# Substitutions in an antibody Fv modelled against a DUF5629 protein

## The starting design

The starting design was an antibody Fv set against a DUF5629 domain-containing protein from Gammaproteobacteria, possibly a single domain of it. All structures and binding outcomes here were computed, not measured.

Target: MTTLATALESSDMLLIDGLHAFDFTFDANGLLIECMDGRDLKRWKFTAEQVAAAIGAGDEWRLNDDQGEHQLVCLSAVSSDDDDDDEDDYDDEAPDLEAPAER

Starting Fv: VH: QVQLVQSGAEVKKPGASVKVSCKASGYTFTTHIIHWVRQAPGQGLEWMGWIYPRSGDTNYAQKFQGRVTMTRDTSISTAYMELSRLRSDDTAVYYCARGPRLVPGNYLRYPRYWGQGTLVTVSS VL: DIQMTQSPSSLSASVGDRVTITCRASQSIDSFLNWYQQKPGKAPKLLIYAADTLQSGVPSRFSGSGSGTDFTLTISSLQPEDFATYYCQQGSELPLTFGQGTKVEIK

A model of the two together, with the target as the first chain:
Amino acid sequence: MTTLATALESSDMLLIDGLHAFDFTFDANGLLIECMDGRDLKRWKFTAEQVAAAIGAGDEWRLNDDQGEHQLVCLSAVSSDDDDDDEDDYDDEAPDLEAPAER
Amino acid sequence: QVQLVQSGAEVKKPGASVKVSCKASGYTFTTHIIHWVRQAPGQGLEWMGWIYPRSGDTNYAQKFQGRVTMTRDTSISTAYMELSRLRSDDTAVYYCARGPRLVPGNYLRYPRYWGQGTLVTVSS
Amino acid sequence: DIQMTQSPSSLSASVGDRVTITCRASQSIDSFLNWYQQKPGKAPKLLIYAADTLQSGVPSRFSGSGSGTDFTLTISSLQPEDFATYYCQQGSELPLTFGQGTKVEIK
């Protein structure tokens, strides 16, 4: 049976309520997710019990903290042996990340 | 647990090049930016640039443009920084450090987890 | 480039003292200000990011405040292991830039 805990172990990318996590940590103490919402830092903490109670299938999960329900999308970068010049879906919309063009 | 392990100390003559390695473990190497920062003896911290290991894209501080090359080998989770045409004021400890994931909309930039440092001494 | 100026350059304090270090940016960096601790012979250690968010595992006696151009790191009750040099760093734009450092010495 697939659980959110299992999905998190294989995830390279996590979205919460439509925001991309620049970091997330899942351990025995729970789940911490960090995103930028515009120029504001947003952080969500979920207990291990709250993670265990999450409902979902495949990539999409519903999860509650003390403030309410959140939607999580768990994504995996499945191949590192491809030519990375194709870029993943995330890089083509963020020119201000200041990754240099190759000469 | 995130760990960055750097190559050992080096002694070089002026005009030579040095290549420092940084082996990452405890996370998916391709998803996070690697910063390079140096510190001359008794001095503060100086950012040299970054590399995004998935694409190999780099951003170099203007001071080092033309002398620094940052590369990686994703098959062994290792980043490299090469500095050419060395001079005595390049004597410093060189650090690699893992930054955040490269995601849309992230304006927060910080070296979070650091390697142990590599002393490069440039003397005649 | 955004210039970061720390004050003071050094200080001496007793165990138990409240210590305050300030950092000023040459232009607004919103809240994209980080604080690091560095002990002799060691790599820098992230203490605080985004001006006021404490990095995991950092003791709660450390705190940060500020936005825009003026920022403060506070150690509420100085401990012997807090002897170190402290650096601020802006992450608002490239190149990343650091303050010159504040050396904290225990009396």

Antibody residues carry the prefix H: (heavy) or L: (light) and are numbered sequentially along each chain. Unprefixed residues, including histidine H20, belong to the target.

CDR-H3 gathered around F22, an aromatic residue on a target strand, while H:R98, H:R101 and H:R112 formed salt bridges with neighbouring D23. H:T28 hydrogen-bonded to D12. The light chain covered E34, M36, L41 and R43, and L:D30 paired with the loop residue R39. Each mutant was built on, and compared with, the running best, initially this design.

## H:L102P + L:Y49S

With H:L102P + L:Y49S, the predicted association with the target deteriorated. H:L102 in CDR-H3 had rested against L97, and the framework residue L:Y49 had lain against E34 and L41, hydrogen-bonding to E34. The mutant could not be placed reliably. Proline may have strained the loop, and serine lacks tyrosine's reach, but the two effects were not separable.

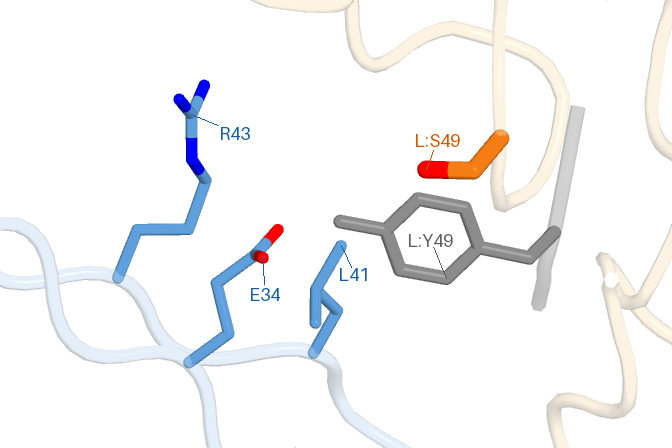
The L:Y49S site near E34, L41 and R43, with the old side chain gray, the new one orange and target residues blue. In every panel, a dashed line is a polar contact in that particular model; the description keeps to bonds found in a majority of the models.

## H:S55G + L:Y49E

Predicted binding strength for H:S55G + L:Y49E was lower than for the running best, and the placement was again uncertain. H:S55 in CDR-H2 had made no lasting contact. Glutamate at L:49 would remove the ring from L41 and put a negative charge near E34, a plausible liability, although the glycine may also have contributed.

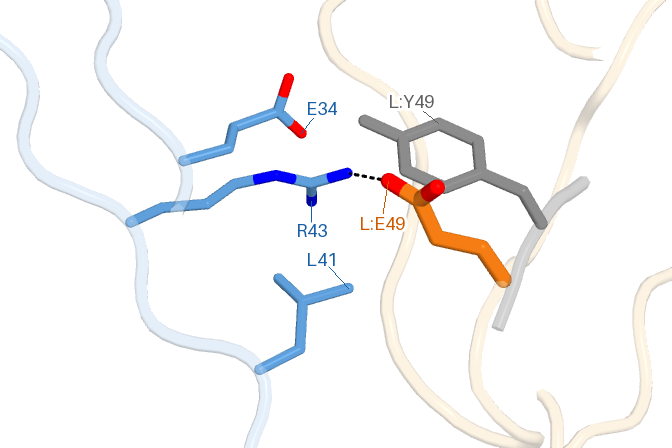
L:Y49E with target residues E34, L41 and R43.

## H:V103D

After H:V103D, the binder was expected to bind far more loosely. This CDR-H3 valine had nestled among M13, H20, A21 and F22, and no dependable binding mode emerged without it. A carboxylate was probably too costly to bury in such largely nonpolar surroundings.

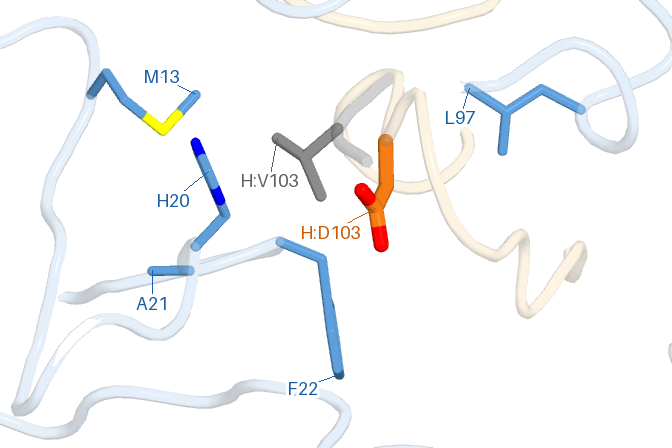
H:V103D laid onto the earlier design's pose, with M13, H20, A21, F22 and L97.

## H:L102M + L:S92D

The computed effect of H:L102M + L:S92D on binding was favorable, and this mutant became the running best. Methionine kept the leucine's contact with L97 and also reached A94 and P95. In CDR-L3, serine had only grazed R39, whereas aspartate formed a salt bridge with it and touched P100. The Fv repositioned, H:R54 paired with D91, and H:R101 met M13. This comparison alone could not divide the credit between the substitutions.

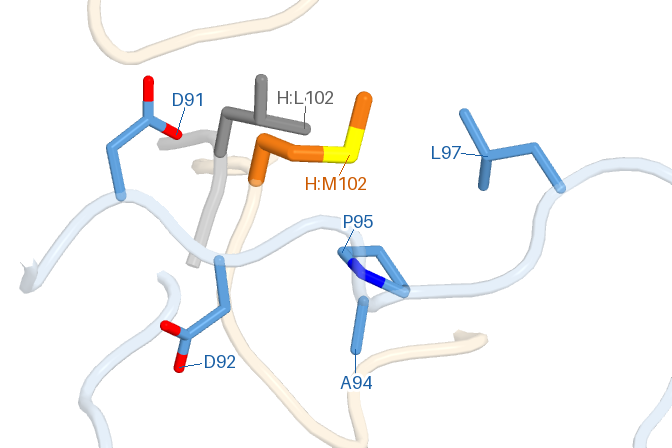
H:L102M with target residues D91, D92, A94, P95 and L97.

## L:D92S

The L:D92S variant lost predicted affinity. Restoring serine while keeping H:M102 removed the salt bridge from L:92 to R39 and the contact with P100. The binder moved, and H:W50 and H:M102 came away from L97. This reversion showed that the aspartate contributed in the model, probably by complementing the charge of R39, and it was retained.

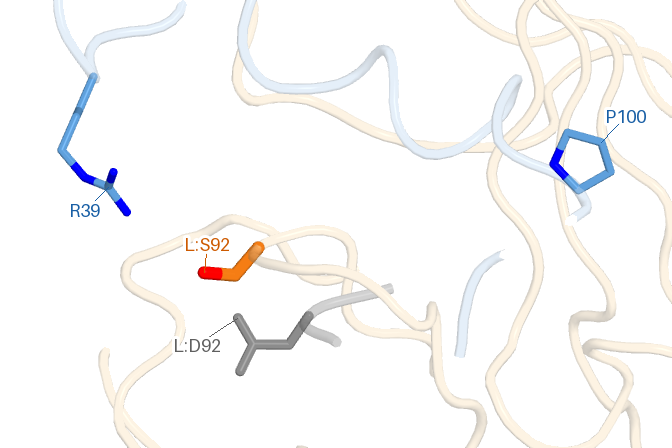
L:D92S with target residues R39 and P100.

## H:V103Y

With H:V103Y, the modelled association deteriorated sharply. The valine's fit against M13, H20, A21 and F22 gave way to a complex that could not be predicted with confidence. Tyrosine is uncharged but much bulkier, so the site appeared to restrict size as well as charge.

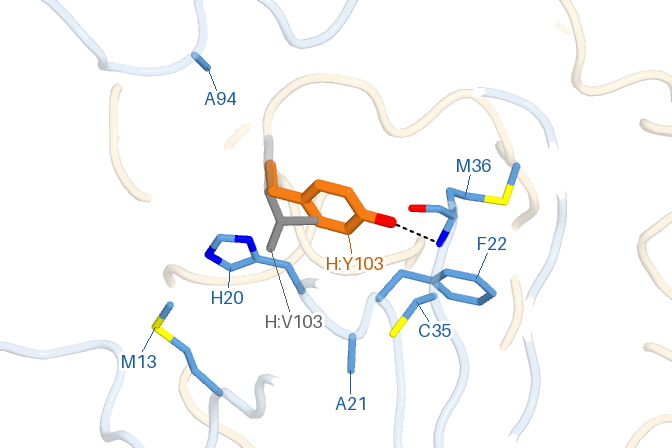
H:V103Y with M13, H20, A21, F22, C35, M36 and A94.

## H:Y107S

Predicted binding strength for H:Y107S was about level with the running best, which stayed unchanged. This CDR-H3 tyrosine had only brushed M36, D96, A99 and A101, and serine made similarly marginal contacts with M36, G38, R39 and R103. The Fv resettled, losing the hydrogen bond from H:H32 to D23, the H:W50 contact with L97 and the salt bridge from H:R54 to D91. Neither the ring nor those interactions seemed essential in this background.

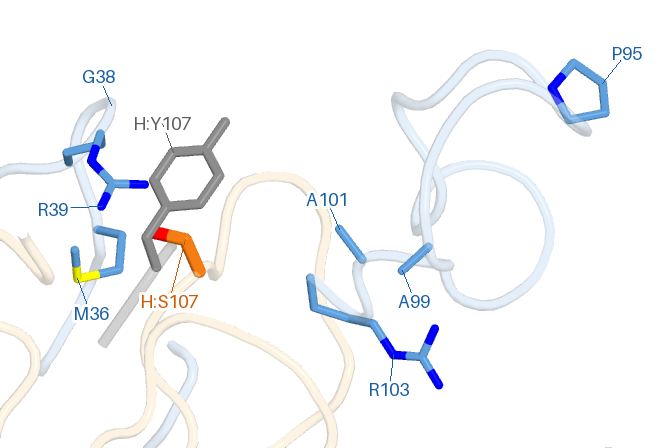
H:Y107S with M36, G38, R39, P95, A99, A101 and R103.

## H:P104D

After H:P104D, the binder was predicted to bind more loosely. The CDR-H3 proline had leaned against H20, while aspartate found no stable partner. As the binder shifted, H:R54 left D91 and L:T53 left L41. Proline probably supplied both a nonpolar surface and a backbone constraint beside H:V103.

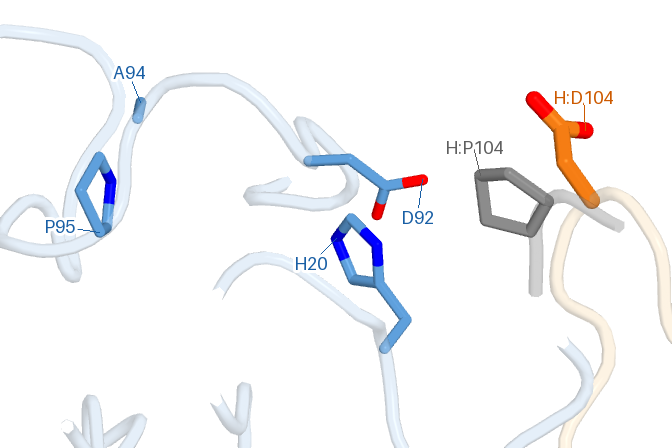
H:P104D with target residues H20, D92, A94 and P95.

## L:D30Y + L:T53F

The computed effect of L:D30Y + L:T53F was unfavorable. In CDR-L1, tyrosine still touched R39 but could not reproduce the aspartate's salt bridge. In CDR-L2, phenylalanine met the same L41 and R43 as threonine had. H:R54 also lost D91. The missing charge beside R39 was a reasonable explanation, though neither substitution was examined alone.

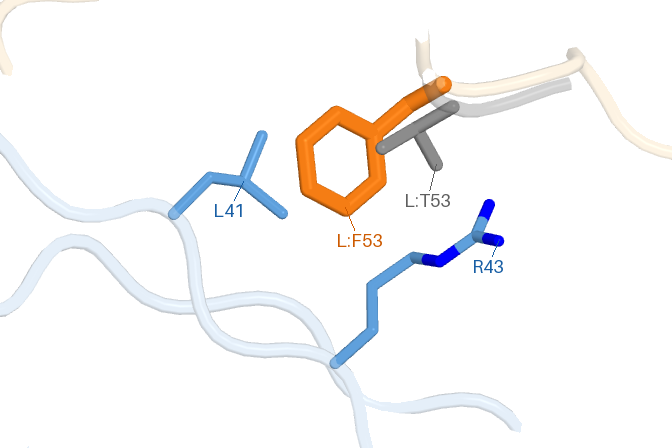
L:T53F with target residues L41 and R43.

## H:R101S

The H:R101S variant gained predicted affinity and became the running best. The CDR-H3 arginine had touched M13 and F22 and hydrogen-bonded to the backbones of D12 and A21. Serine kept only the interactions with F22, including a hydrogen bond between the two main chains, which needs no long side chain. H:Y107 settled against G38 and R39, while H:R54 lost close packing with D91. The local contacts did not explain the gain, though a smaller residue may have let the loop seat more easily.

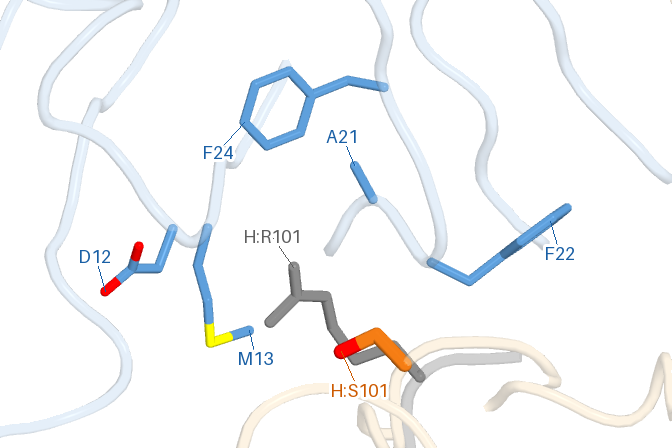
H:R101S with D12, M13, A21, F22 and F24.

## H:D57K

With H:D57K, the predicted association weakened. The CDR-H2 aspartate had no persistent target contact, and lysine only skimmed D91, while H:Y107 lost G38. A positive charge might seem suited to this acidic target loop, but no salt bridge formed. The cause of the decline remained unclear.

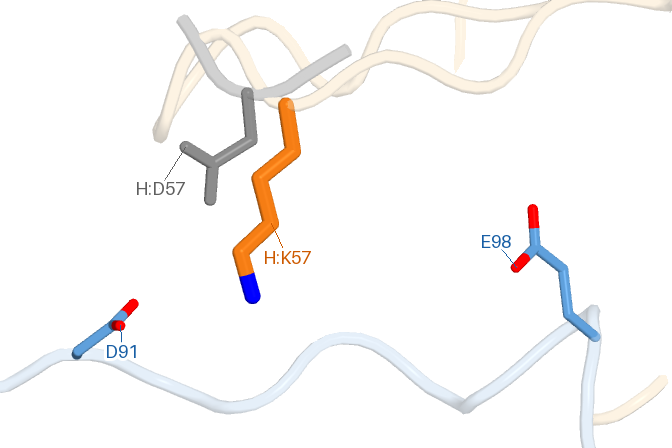
H:D57K with target residues D91 and E98.

## L:F32Y

Computed binding strength for L:F32Y was lower than for the running best. Like the CDR-L1 phenylalanine, tyrosine lay against M36 and R39, and its hydroxyl added a hydrogen bond to the R39 backbone. The binder also moved. Accommodating and desolvating the hydroxyl may have cost more than the new bond returned.

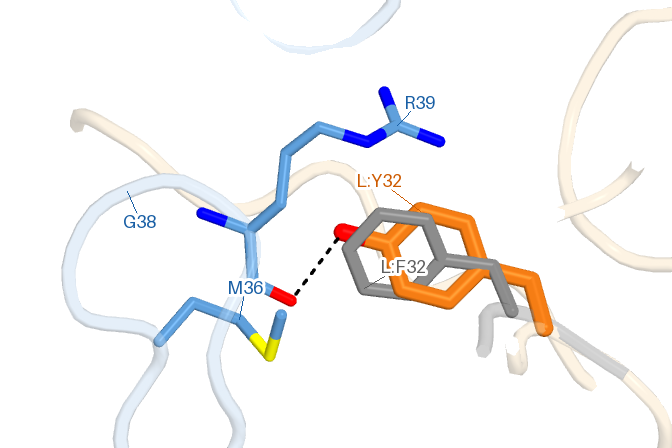
L:F32Y with target residues M36, G38 and R39.

## H:R109T

After H:R109T, the binder was expected to bind less tightly. The CDR-H3 arginine had no consistent target partner, whereas threonine touched L97. However, the complex rearranged, separating H:Y107 from G38 and R39, and H:Y110 from F22. The arginine may therefore have acted indirectly, by supporting the loop's conformation.

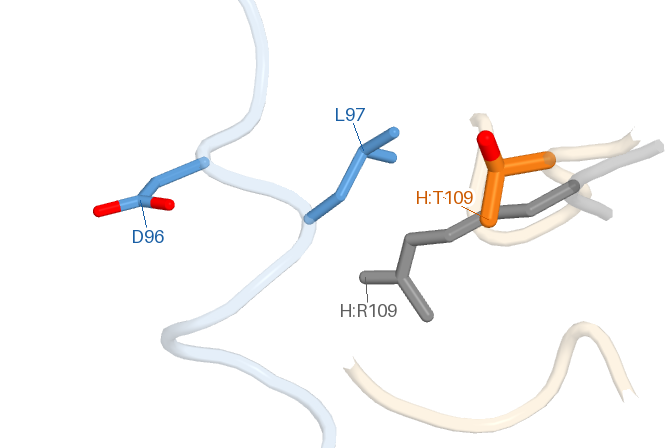
H:R109T with target residues D96 and L97.

## H:V103I

The modelled effect of H:V103I on binding was unfavorable. Isoleucine contacted H20 and F22 just as valine did, but the Fv was displaced. Together with the larger declines for aspartate and tyrosine, this suggested a closely fitted nonpolar site with little room for even one more carbon.

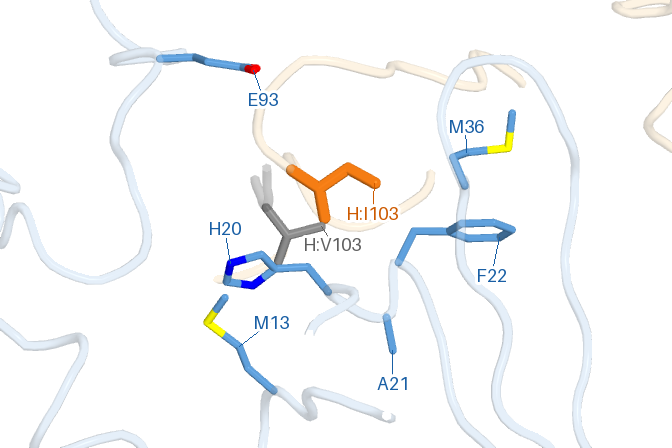
H:V103I with M13, H20, A21, F22, M36 and E93.

## H:N106I

The H:N106I variant roughly kept its predicted affinity and was not carried forward. The CDR-H3 asparagine had touched F22, while isoleucine held no regular contact in the adjusted complex. That contact with F22 thus seemed dispensable, and the added hydrophobicity brought no evident benefit.

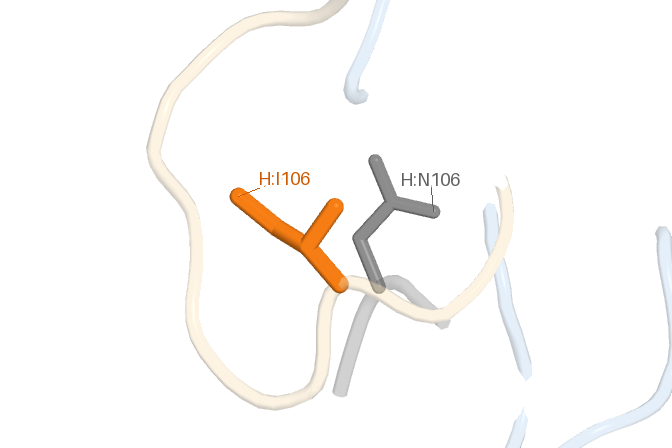
H:N106I, with the old binder laid onto the new pose and no target residue close enough to be drawn.

## H:Y110I

With H:Y110I, the predicted association improved, giving a new running best. The tyrosine had rested against F22, but isoleucine made no sustained target contact, and its CDR-H3 neighbours changed partners as the Fv shifted. H:Y107 moved from G38 and R39 onto F22, H:N106 left F22 and hydrogen-bonded to the G38 backbone, and H:L108 reached L41. Removing the ring apparently allowed a better arrangement of the loop as a whole.

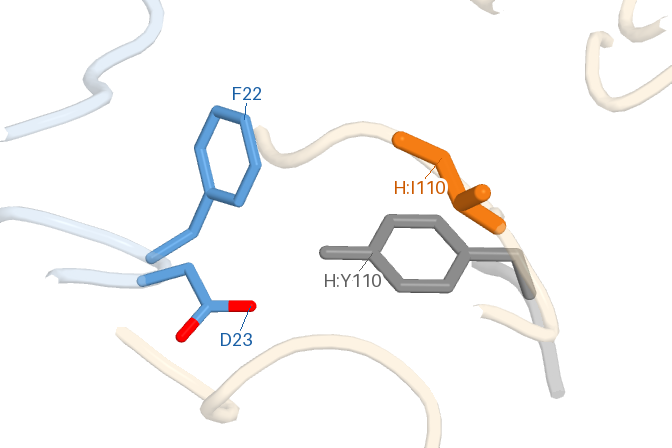
H:Y110I with target residues F22 and D23.

## H:Y52K

Predicted binding strength for H:Y52K fell below that of the running best. The CDR-H2 tyrosine had no steady partner on the target, and lysine came only into glancing contact with D92. The binder moved, and H:N106 exchanged M36 and its G38 hydrogen bond for F22, while H:Y107 left F22 for R39 and P95. This partial undoing of the preceding rearrangement may have accounted for the loss.

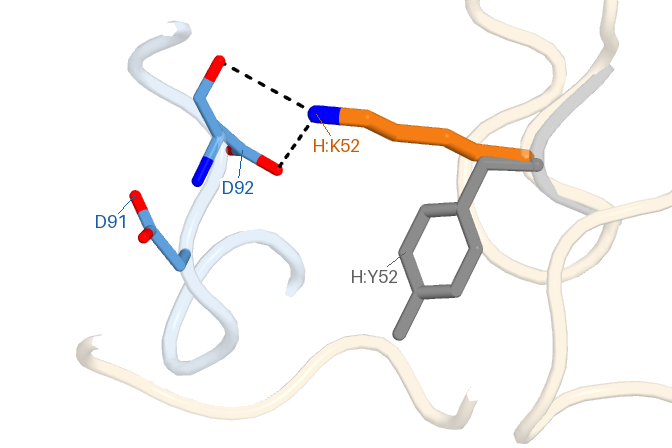
H:Y52K, with the old binder laid onto the new pose, near D91 and D92.

## The best design and what the predictions favor

The best design carried H:R101S + H:L102M + H:Y110I + L:S92D. Its predicted binding was far better than the starting design's, and its interface was modelled with confidence.

Final Fv: VH: QVQLVQSGAEVKKPGASVKVSCKASGYTFTTHIIHWVRQAPGQGLEWMGWIYPRSGDTNYAQKFQGRVTMTRDTSISTAYMELSRLRSDDTAVYYCARGPSMVPGNYLRIPRYWGQGTLVTVSS VL: DIQMTQSPSSLSASVGDRVTITCRASQSIDSFLNWYQQKPGKAPKLLIYAADTLQSGVPSRFSGSGSGTDFTLTISSLQPEDFATYYCQQGDELPLTFGQGTKVEIK

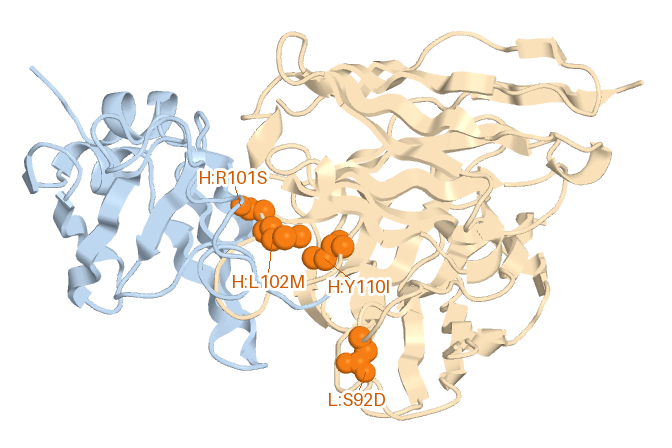
The whole final complex, with the target pale blue, the binder pale orange and side chains that differ from the start as orange spheres.

The predictions favored a closely fitted CDR-H3 around F22 and H20. This meant valine at H:103, proline at H:104 and a small serine at H:101 whose main chain bonded to F22, with H:P100, H:Y107 and H:L108 completing the enclosure. Isoleucine was preferred to tyrosine at H:110, apparently for its effect on neighbouring residues. Methionine at H:102 was never isolated against leucine and had no firm contact in the final model.

Around this core, the models favored complementary charges. R39 paired with aspartates at L:30 and L:92, the latter supported directly by reversion. H:R98 and H:R112 paired with D23, and H:R112 also with E34, although neither arginine was varied. H:R109 was worth keeping and ultimately paired with E102. Phenylalanine at L:32 suited M36 and R39, while tyrosine at L:49 covered L41 and hydrogen-bonded to E34 and R43, though it was only ever replaced alongside another substitution.

The predictions argued against charge or extra bulk at H:103, aspartate at H:104, a hydroxyl on the L:32 ring, and lysines at H:52 or H:57 that only approached the acidic loop. They favored preserving the fit around F22 and the charge pairing at R39 over simply adding contacts.